Student: The target is an ASCH domain-containing protein: MKNLPKMGFHESVVPQVFDGKISTWRLRDHNFKNGDIVAFENSQTEEIFGFGEMTNVTTTTVGQIDLKDKSHYKTYKTRQELIDAFKRHYPAYEITEDTPVFAYTYKFKKEL

The starting antibody Fv is: VH: EVQLVQSGAEVKKPGESLKISCKGSGYTSTFYYISWVRQMPGKGLEWMGFIYTHSGSTNYAPSFQGQVTISADKSISTAYLQWSSLKASDTAMYYCARLRDLSDLLVMTSWGQGTLVTVSS VL: DIQMTQSPSSLSASVGDRVTITCRASQSIQRGLAWYQQKPGKAPKLLIYAASTLHSGVPSRFSGSGSGTDFTLTISSLQPEDFATYYCQQSFSYPWTFGQGTKVEIK

The two are predicted to dock like this:
Amino acid sequence: MKNLPKMGFHESVVPQVFDGKISTWRLRDHNFKNGDIVAFENSQTEEIFGFGEMTNVTTTTVGQIDLKDKSHYKTYKTRQELIDAFKRHYPAYEITEDTPVFAYTYKFKKEL
Amino acid sequence: EVQLVQSGAEVKKPGESLKISCKGSGYTSTFYYISWVRQMPGKGLEWMGFIYTHSGSTNYAPSFQGQVTISADKSISTAYLQWSSLKASDTAMYYCARLRDLSDLLVMTSWGQGTLVTVSS
Amino acid sequence: DIQMTQSPSSLSASVGDRVTITCRASQSIQRGLAWYQQKPGKAPKLLIYAASTLHSGVPSRFSGSGSGTDFTLTISSLQPEDFATYYCQQSFSYPWTFGQGTKVEIK
Repeated sequence: MKNLPKMGFHESVVPQVFDGKISTWRLRDHNFKNGDIVAFENSQTEEIFGFGEMTNVTTTTVGQIDLKDKSHYKTYKTRQELIDAFKRHYPAYEITEDTPVFAYTYKFKKEL
Repeated sequence: EVQLVQSGAEVKKPGESLKISCKGSGYTSTFYYISWVRQMPGKGLEWMGFIYTHSGSTNYAPSFQGQVTISADKSISTAYLQWSSLKASDTAMYYCARLRDLSDLLVMTSWGQGTLVTVSS
Repeated sequence: DIQMTQSPSSLSASVGDRVTITCRASQSIQRGLAWYQQKPGKAPKLLIYAASTLHSGVPSRFSGSGSGTDFTLTISSLQPEDFATYYCQQSFSYPWTFGQGTKVEIK
């Protein structure tokens, strides 16, 4: 528990975490393992707003993501809608259906 | 706003040890990264490595691994760059920079003023 | 390691000129490229990250483009304060690497 790596969330996503978002899709490998406690940061304010205990760590692709996965909170009607969302959130990445995605599922808590 | 203030210029002889510092202000927590960048006289920029100050976890460029030590004291918001035995070839300007995670990309957004290290006999 | 090669190494231009600096990566870095400005005796200053995203407070005459291996920094109308050396830097793959720099001189 002492390591406490951090992971940023866009300020518009932070309320979703409080409202039941329990998974996040990342394009950079954060090297998390199941059981890791991760400090969650509002990327705009840099405030640590809570912590996530990793319960599932998997790799997938943009093309294989379940568009209706409610654990992510935001769902998508089409694959293109998902691709467009990735492009908006991750401007440093080239997004295709083959793009690798690191999928992190967590149990959120506001305080340790 | 985050500001980084580095320790003053150093004049050293080969074989001496040295530890230079980068003190930050304006941080909201201990959860931040500091990068070190070398600029040899008249030369370009070289990334040396970074540290996550909360845990002390480091990532070094291979050419600097084992050549320097990057460390931090999060209780005083300070990162360090250290040599156990300086060489004349270590003569350079050394910058620290704060990293931000901007959309899953680490970016050097704020830089210290630099510390000139001169190593000569 | 990903090598970053800038062109030209130096240039001279007049106030008001359009200036273009290129940066080539030895392998794809997607859009994981930043541009820095360094004035003599000063620390580098971030201009652009993610190839084309203008950093806060940077004048709109600066722009970036490119993806993959070929990238461009453009100054649309060169100003006297733009005398500096410009560096590209990839943050796609460790170790992070800089281009060798491009010195821009005002005629």

Tutor: All structures and binding effects here come from computation rather than measurement.

Student: Numbering each chain sequentially, what does heavy-chain Tyr32 to Lys do?

Tutor: This CDR-H1 tyrosine only grazes target Lys6. The mutant is a far poorer predicted binder and cannot be placed reliably. A positive charge near Lys6 may be repelled, or the ring may support the loop.

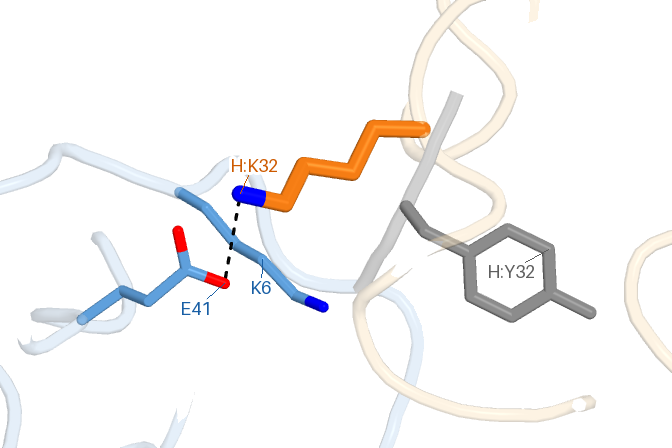
Heavy-chain Tyr32 to Lys, with the old side chain gray, the new one orange, and target Lys6 and Glu41 blue. Only one of the repeated predictions is pictured each time, with dashes for its possible hydrogen bonds; some don't hold up in repeat predictions, and the text doesn't count them.

Student: What about light-chain Trp96 to Tyr?

Tutor: Trp96, in CDR-L3, has no lasting target contact. The mutant is about level by the score, so the parent stays. Tyrosine makes no steady contact either, and some CDR-H3 contacts shift with little net effect.

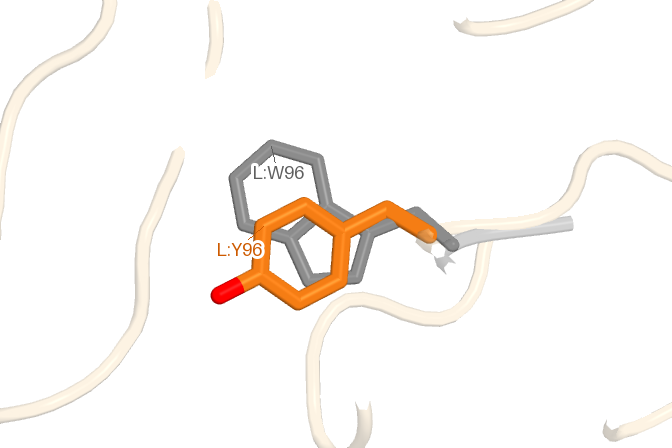
Light-chain Trp96 to Tyr, with no target residue near enough to draw.

Student: And heavy-chain Asp104 to Trp?

Tutor: This CDR-H3 aspartate forms a salt bridge with target Arg28, hydrogen-bonds to His30 and the Leu27 and Arg28 backbone, and nestles against Arg26, Tyr90 and Tyr93. The mutant is far inferior by the score, with no trustworthy pose. A bulky, neutral ring probably cannot fit this site or replace those bonds.

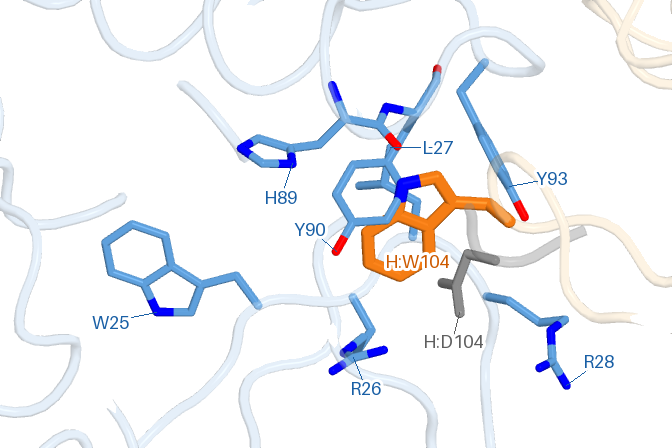
Heavy-chain Asp104 to Trp, overlaid on the parent's pose, among target Arg26, Leu27, Arg28, Tyr90 and Tyr93.

Student: Suppose heavy-chain Phe31 to Thr, His54 to Tyr and Ser55 to Ala come together.

Tutor: Phe31, in CDR-H1, lies against target Leu4, Ala39 and Ile48. In CDR-H2, His54 touches target Leu4 and Ser55 hydrogen-bonds to Asn3. This is a better predicted binder and becomes the parent. Thr31 hydrogen-bonds to the target backbone at Lys2 and Leu4, Tyr54 covers Asn3, Leu4 and Pro5, and Ala55 has no steady contact. The set may suit the target's N-terminal stretch better, though no single edit can take the credit.

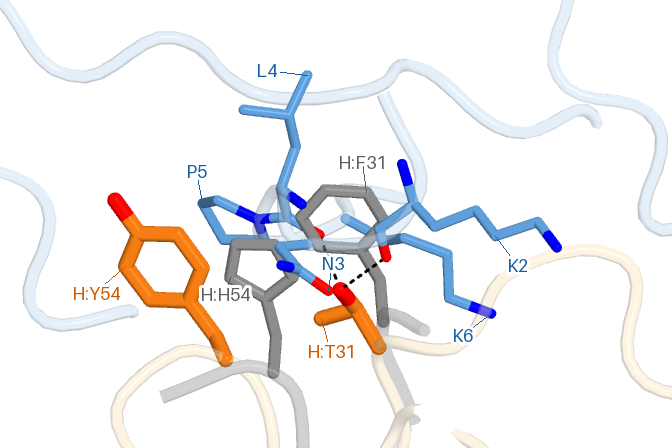
Heavy-chain Phe31 to Thr and His54 to Tyr beside target Lys2 through Lys6, with the old binder overlaid on the new pose.

Student: How does heavy-chain Thr30 to Ser fare?

Tutor: Thr30, in CDR-H1, hydrogen-bonds to target Asn3 and the Lys2 backbone. By the score, the mutant is inferior. Serine keeps the Lys2 bond but loses the one to Asn3, perhaps because threonine's methyl helps orient the hydroxyl.

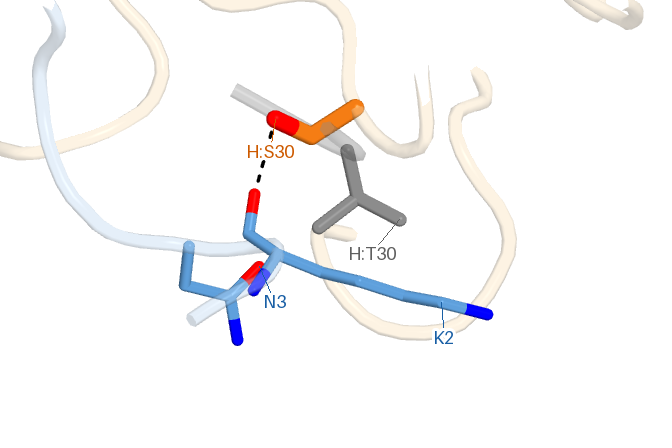
Heavy-chain Thr30 to Ser beside target Lys2 and Asn3.

Student: Take heavy-chain Tyr54 to His and Leu99 to Glu, with light-chain Gly32 to Ala.

Tutor: Tyr54 covers target Asn3 through Pro5, Leu99 in CDR-H3 has no steady contact, and Gly32 in CDR-L1 grazes target Ala92. The result is a much poorer predicted binder. His54 keeps Pro5 and bonds to the Asn3 backbone but leaves Leu4, while the other two gain nothing. Lost packing or the new charge could be responsible.

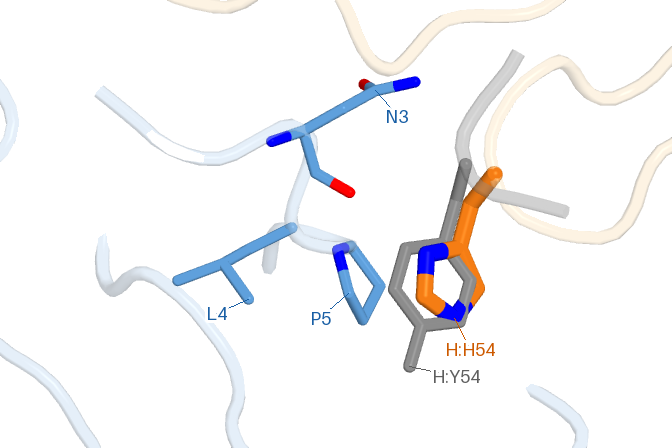
Heavy-chain Tyr54 to His beside target Asn3, Leu4 and Pro5.

Student: What happens with light-chain Ala50 to Leu?

Tutor: This CDR-L2 alanine sits against target Pro91 and Ala92. The mutant is far inferior by the score, and its placement is uncertain. There is probably too little room for leucine.

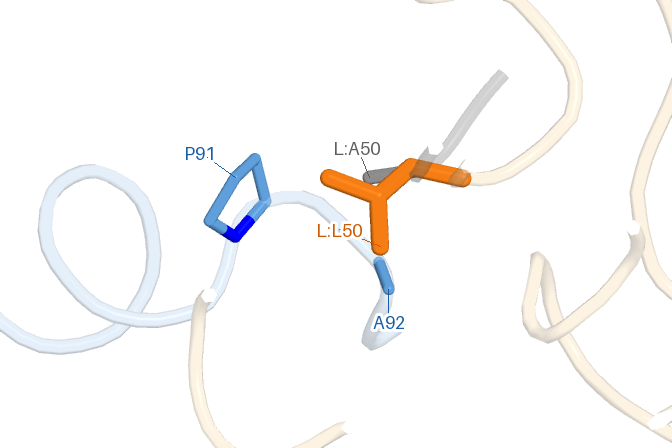
Light-chain Ala50 to Leu beside target Pro91 and Ala92.

Student: And heavy-chain Tyr54 to Phe?

Tutor: The tyrosine rests on target Asn3, Leu4 and Pro5. Phenylalanine gives a poorer predicted binder. It touches the same residues, so the contacts do not explain why the hydroxyl seems to matter.

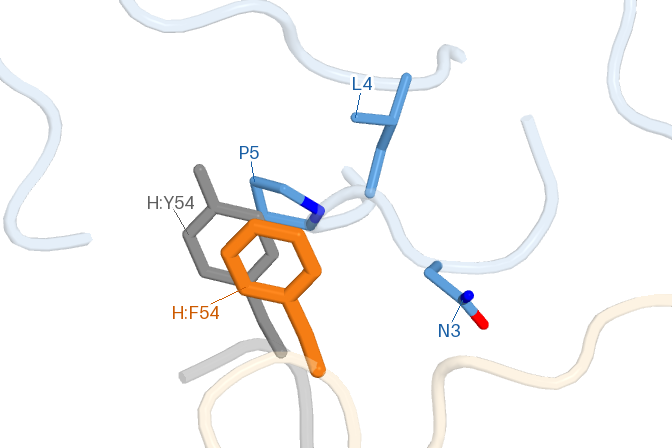
Heavy-chain Tyr54 to Phe beside target Asn3, Leu4 and Pro5.

Student: What about light-chain Thr53 to Ile?

Tutor: Thr53, in CDR-L2, makes no consistent target contact. The mutant is superior by the score, and the edit is carried forward. Isoleucine reaches target Pro91, whose nonpolar ring plausibly suits a hydrocarbon neighbor.

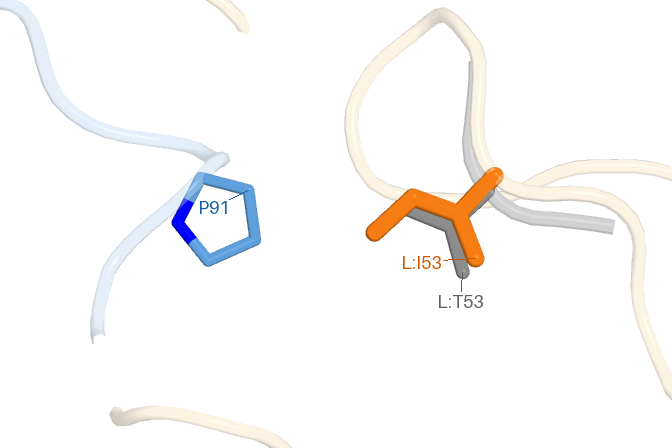
Light-chain Thr53 to Ile beside target Pro91.

Student: How does heavy-chain Leu105 to Met fare?

Tutor: This CDR-H3 leucine leans on target Ala92. Methionine makes a far poorer predicted binder. It keeps Ala92 and adds Tyr93, so the contacts offer no explanation, though its more flexible side chain might be costlier to hold still.

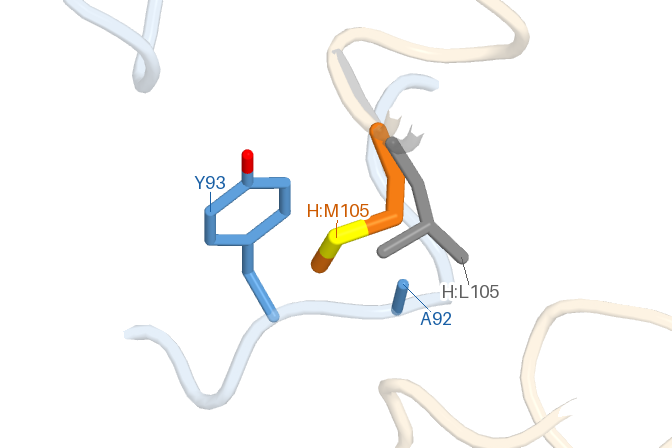
Heavy-chain Leu105 to Met beside target Ala92 and Tyr93.

Student: Consider heavy-chain Thr28 to Leu, Thr31 to Ile and Tyr52 to Phe.

Tutor: The two CDR-H1 threonines and the CDR-H2 tyrosine hydrogen-bond to the target backbone at Glu46, Leu4 and Lys6, respectively. By the score, this mutant is far inferior. Those bonds all vanish, although Phe52 still touches target Pro5. Removing the hydroxyls is the likely cause, but their shares cannot be separated.

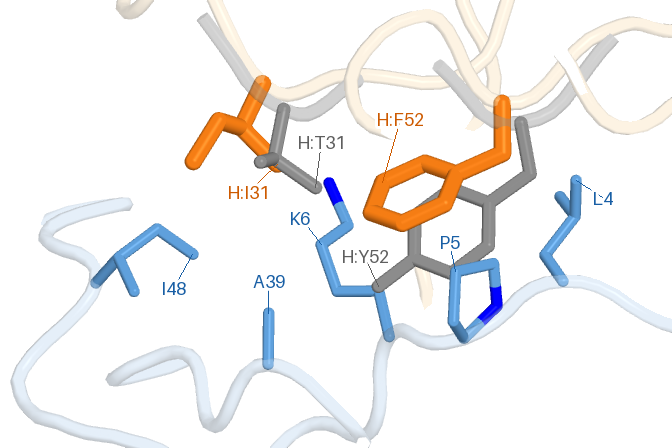
Heavy-chain Thr31 to Ile and Tyr52 to Phe near target Leu4, Pro5 and Lys6, with the old binder overlaid on the new pose.

Student: And heavy-chain Thr31 to Phe, Tyr54 to Asn and Leu105 to Glu?

Tutor: Thr31 engages target Leu4 and Lys6, Tyr54 touches Leu4 and Pro5, and Leu105 meets Ala92. This is a much poorer predicted binder, and no convincing pose emerges. It may suffer from losing a hydrogen bond and ring packing while placing charge at a nonpolar contact.

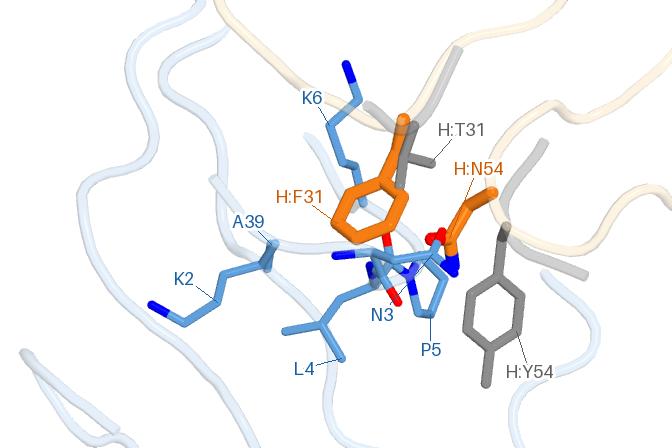
Heavy-chain Thr31 to Phe and Tyr54 to Asn, overlaid on the parent's pose, near target Lys2 through Lys6.

Student: What does heavy-chain Ser103 to Ala do?

Tutor: Ser103, in CDR-H3, hydrogen-bonds to the backbone of target His89 and touches Tyr90. The mutant proves far inferior by the score. Alanine touches target Pro91 instead, and heavy-chain Thr31 loses target Leu4. The serine hydroxyl probably helps position the binder.

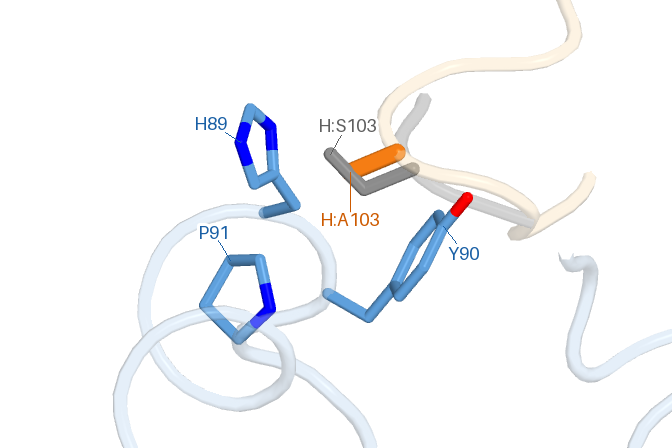
Heavy-chain Ser103 to Ala beside target His89, Tyr90 and Pro91.

Student: What about light-chain Gly32 to Lys?

Tutor: The glycine only brushes target Ala92. Lysine yields a better predicted binder, which becomes the parent. It lies against target Ala92 and Tyr93 without a salt bridge, suggesting that its long hydrocarbon stem fills unused space.

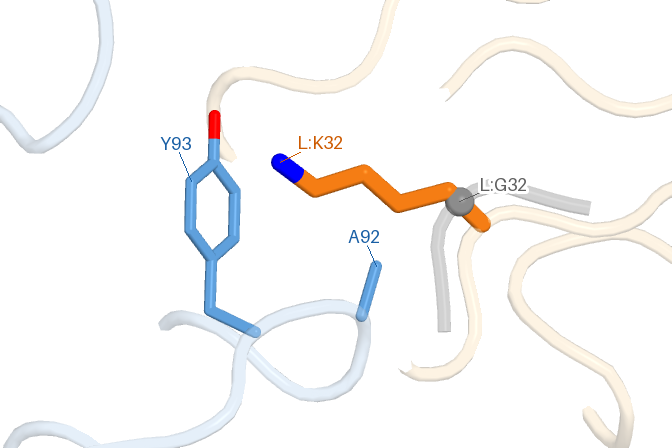
Light-chain Gly32 to Lys beside target Ala92 and Tyr93.

Student: Suppose heavy-chain Thr31 to Phe joins light-chain Lys32 to Trp and Ala50 to Glu.

Tutor: Thr31 contacts target Leu4 through Lys6, Lys32 touches Ala92 and Tyr93, and Ala50 meets Ala92. The combination is far inferior by the score and lacks a dependable pose. Crowding around Ala92 and loss of the threonine's hydrogen bond are both plausible causes.

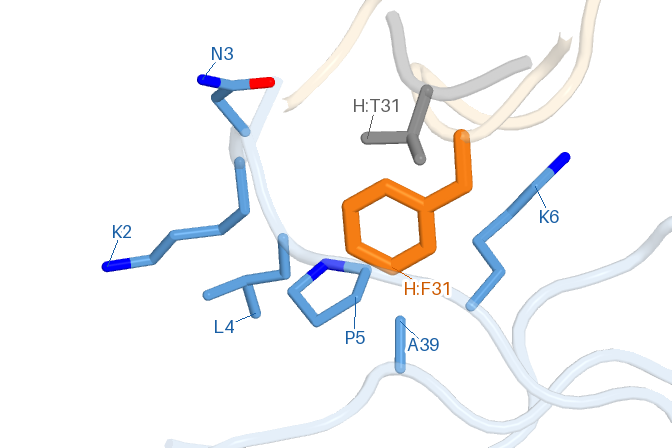
Heavy-chain Thr31 to Phe, overlaid on the parent's pose, near target Lys2 through Lys6.

Student: And heavy-chain Ser29 to Gly?

Tutor: This CDR-H1 serine skims target Lys6. Predicted binding is essentially unchanged, so the parent stays. Glycine just brushes target Met1, suggesting a peripheral position.

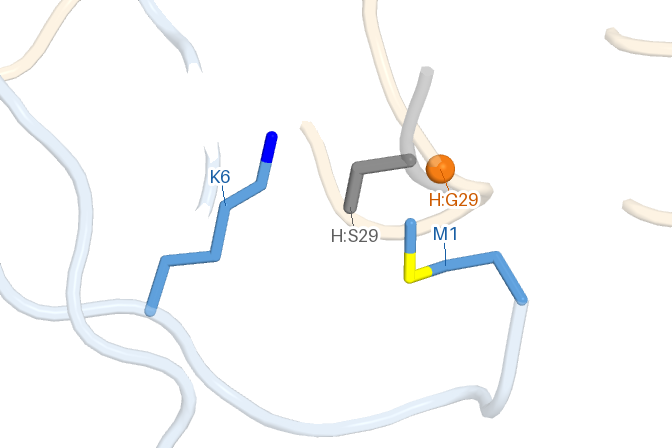
Heavy-chain Ser29 to Gly near target Met1 and Lys6.

Student: How about heavy-chain Tyr33 to Phe, Tyr52 to Ile and Asp101 to Asn?

Tutor: Tyr33, in CDR-H1, grazes target Arg28, Tyr52 bonds to the Lys6 backbone, and Asp101, in CDR-H3, forms a salt bridge with Arg28. The mutant is a far poorer predicted binder with no reliable placement. Losing the salt bridge and the backbone bond may both contribute.

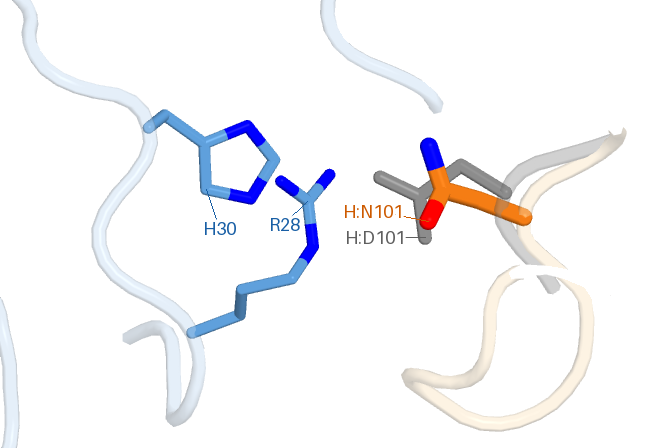
Heavy-chain Asp101 to Asn, overlaid on the parent's pose, near target Arg28 and His30.

Student: Which design is best overall?

Tutor: The one carrying heavy-chain Phe31 to Thr, His54 to Tyr and Ser55 to Ala, plus light-chain Thr53 to Ile and Gly32 to Lys. It is a far better predicted binder than the start, with a confidently modelled interface: VH: EVQLVQSGAEVKKPGESLKISCKGSGYTSTTYYISWVRQMPGKGLEWMGFIYTYAGSTNYAPSFQGQVTISADKSISTAYLQWSSLKASDTAMYYCARLRDLSDLLVMTSWGQGTLVTVSS VL: DIQMTQSPSSLSASVGDRVTITCRASQSIQRKLAWYQQKPGKAPKLLIYAASILHSGVPSRFSGSGSGTDFTLTISSLQPEDFATYYCQQSFSYPWTFGQGTKVEIK

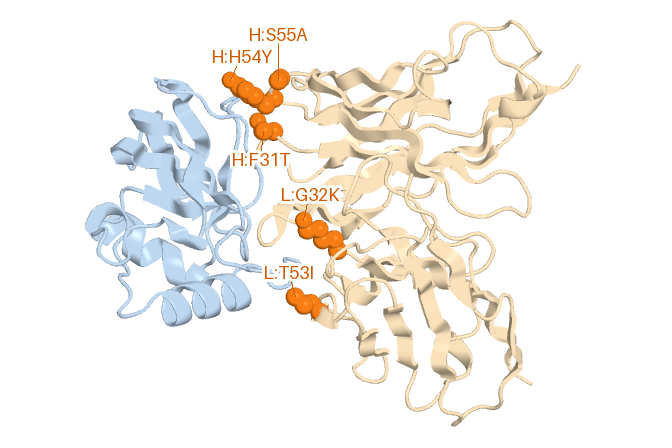
The whole final complex, with the target pale blue, the binder pale orange and side chains that differ from the start as orange spheres.

Student: So what does this target want from a binder?

Tutor: The predictions favor a polar CDR-H3 core, with heavy-chain Asp104 bonding around target Leu27, Arg28 and His30, and heavy-chain Ser103 reaching the His89 backbone. Heavy-chain Asp101 pairs with target Arg28, and heavy-chain Arg98 and Arg100 with target Glu46, though no mutant isolates these salt bridges.

Along target Asn3 through Lys6, they favor hydroxyl-bearing heavy-chain residues: Thr31 and Tyr52 for backbone bonds, Tyr54 for packing, and threonine over serine at position 30. Around target Pro91 through Tyr93, they favor fitted packing from light-chain Lys32, Ile53 and a small Ala50, together with heavy-chain Leu105.

They disfavor bulk at heavy-chain 104 or light-chain 50, lysine at heavy-chain 32, methionine at heavy-chain 105, and removing the hydroxyls that bond to the target's backbone.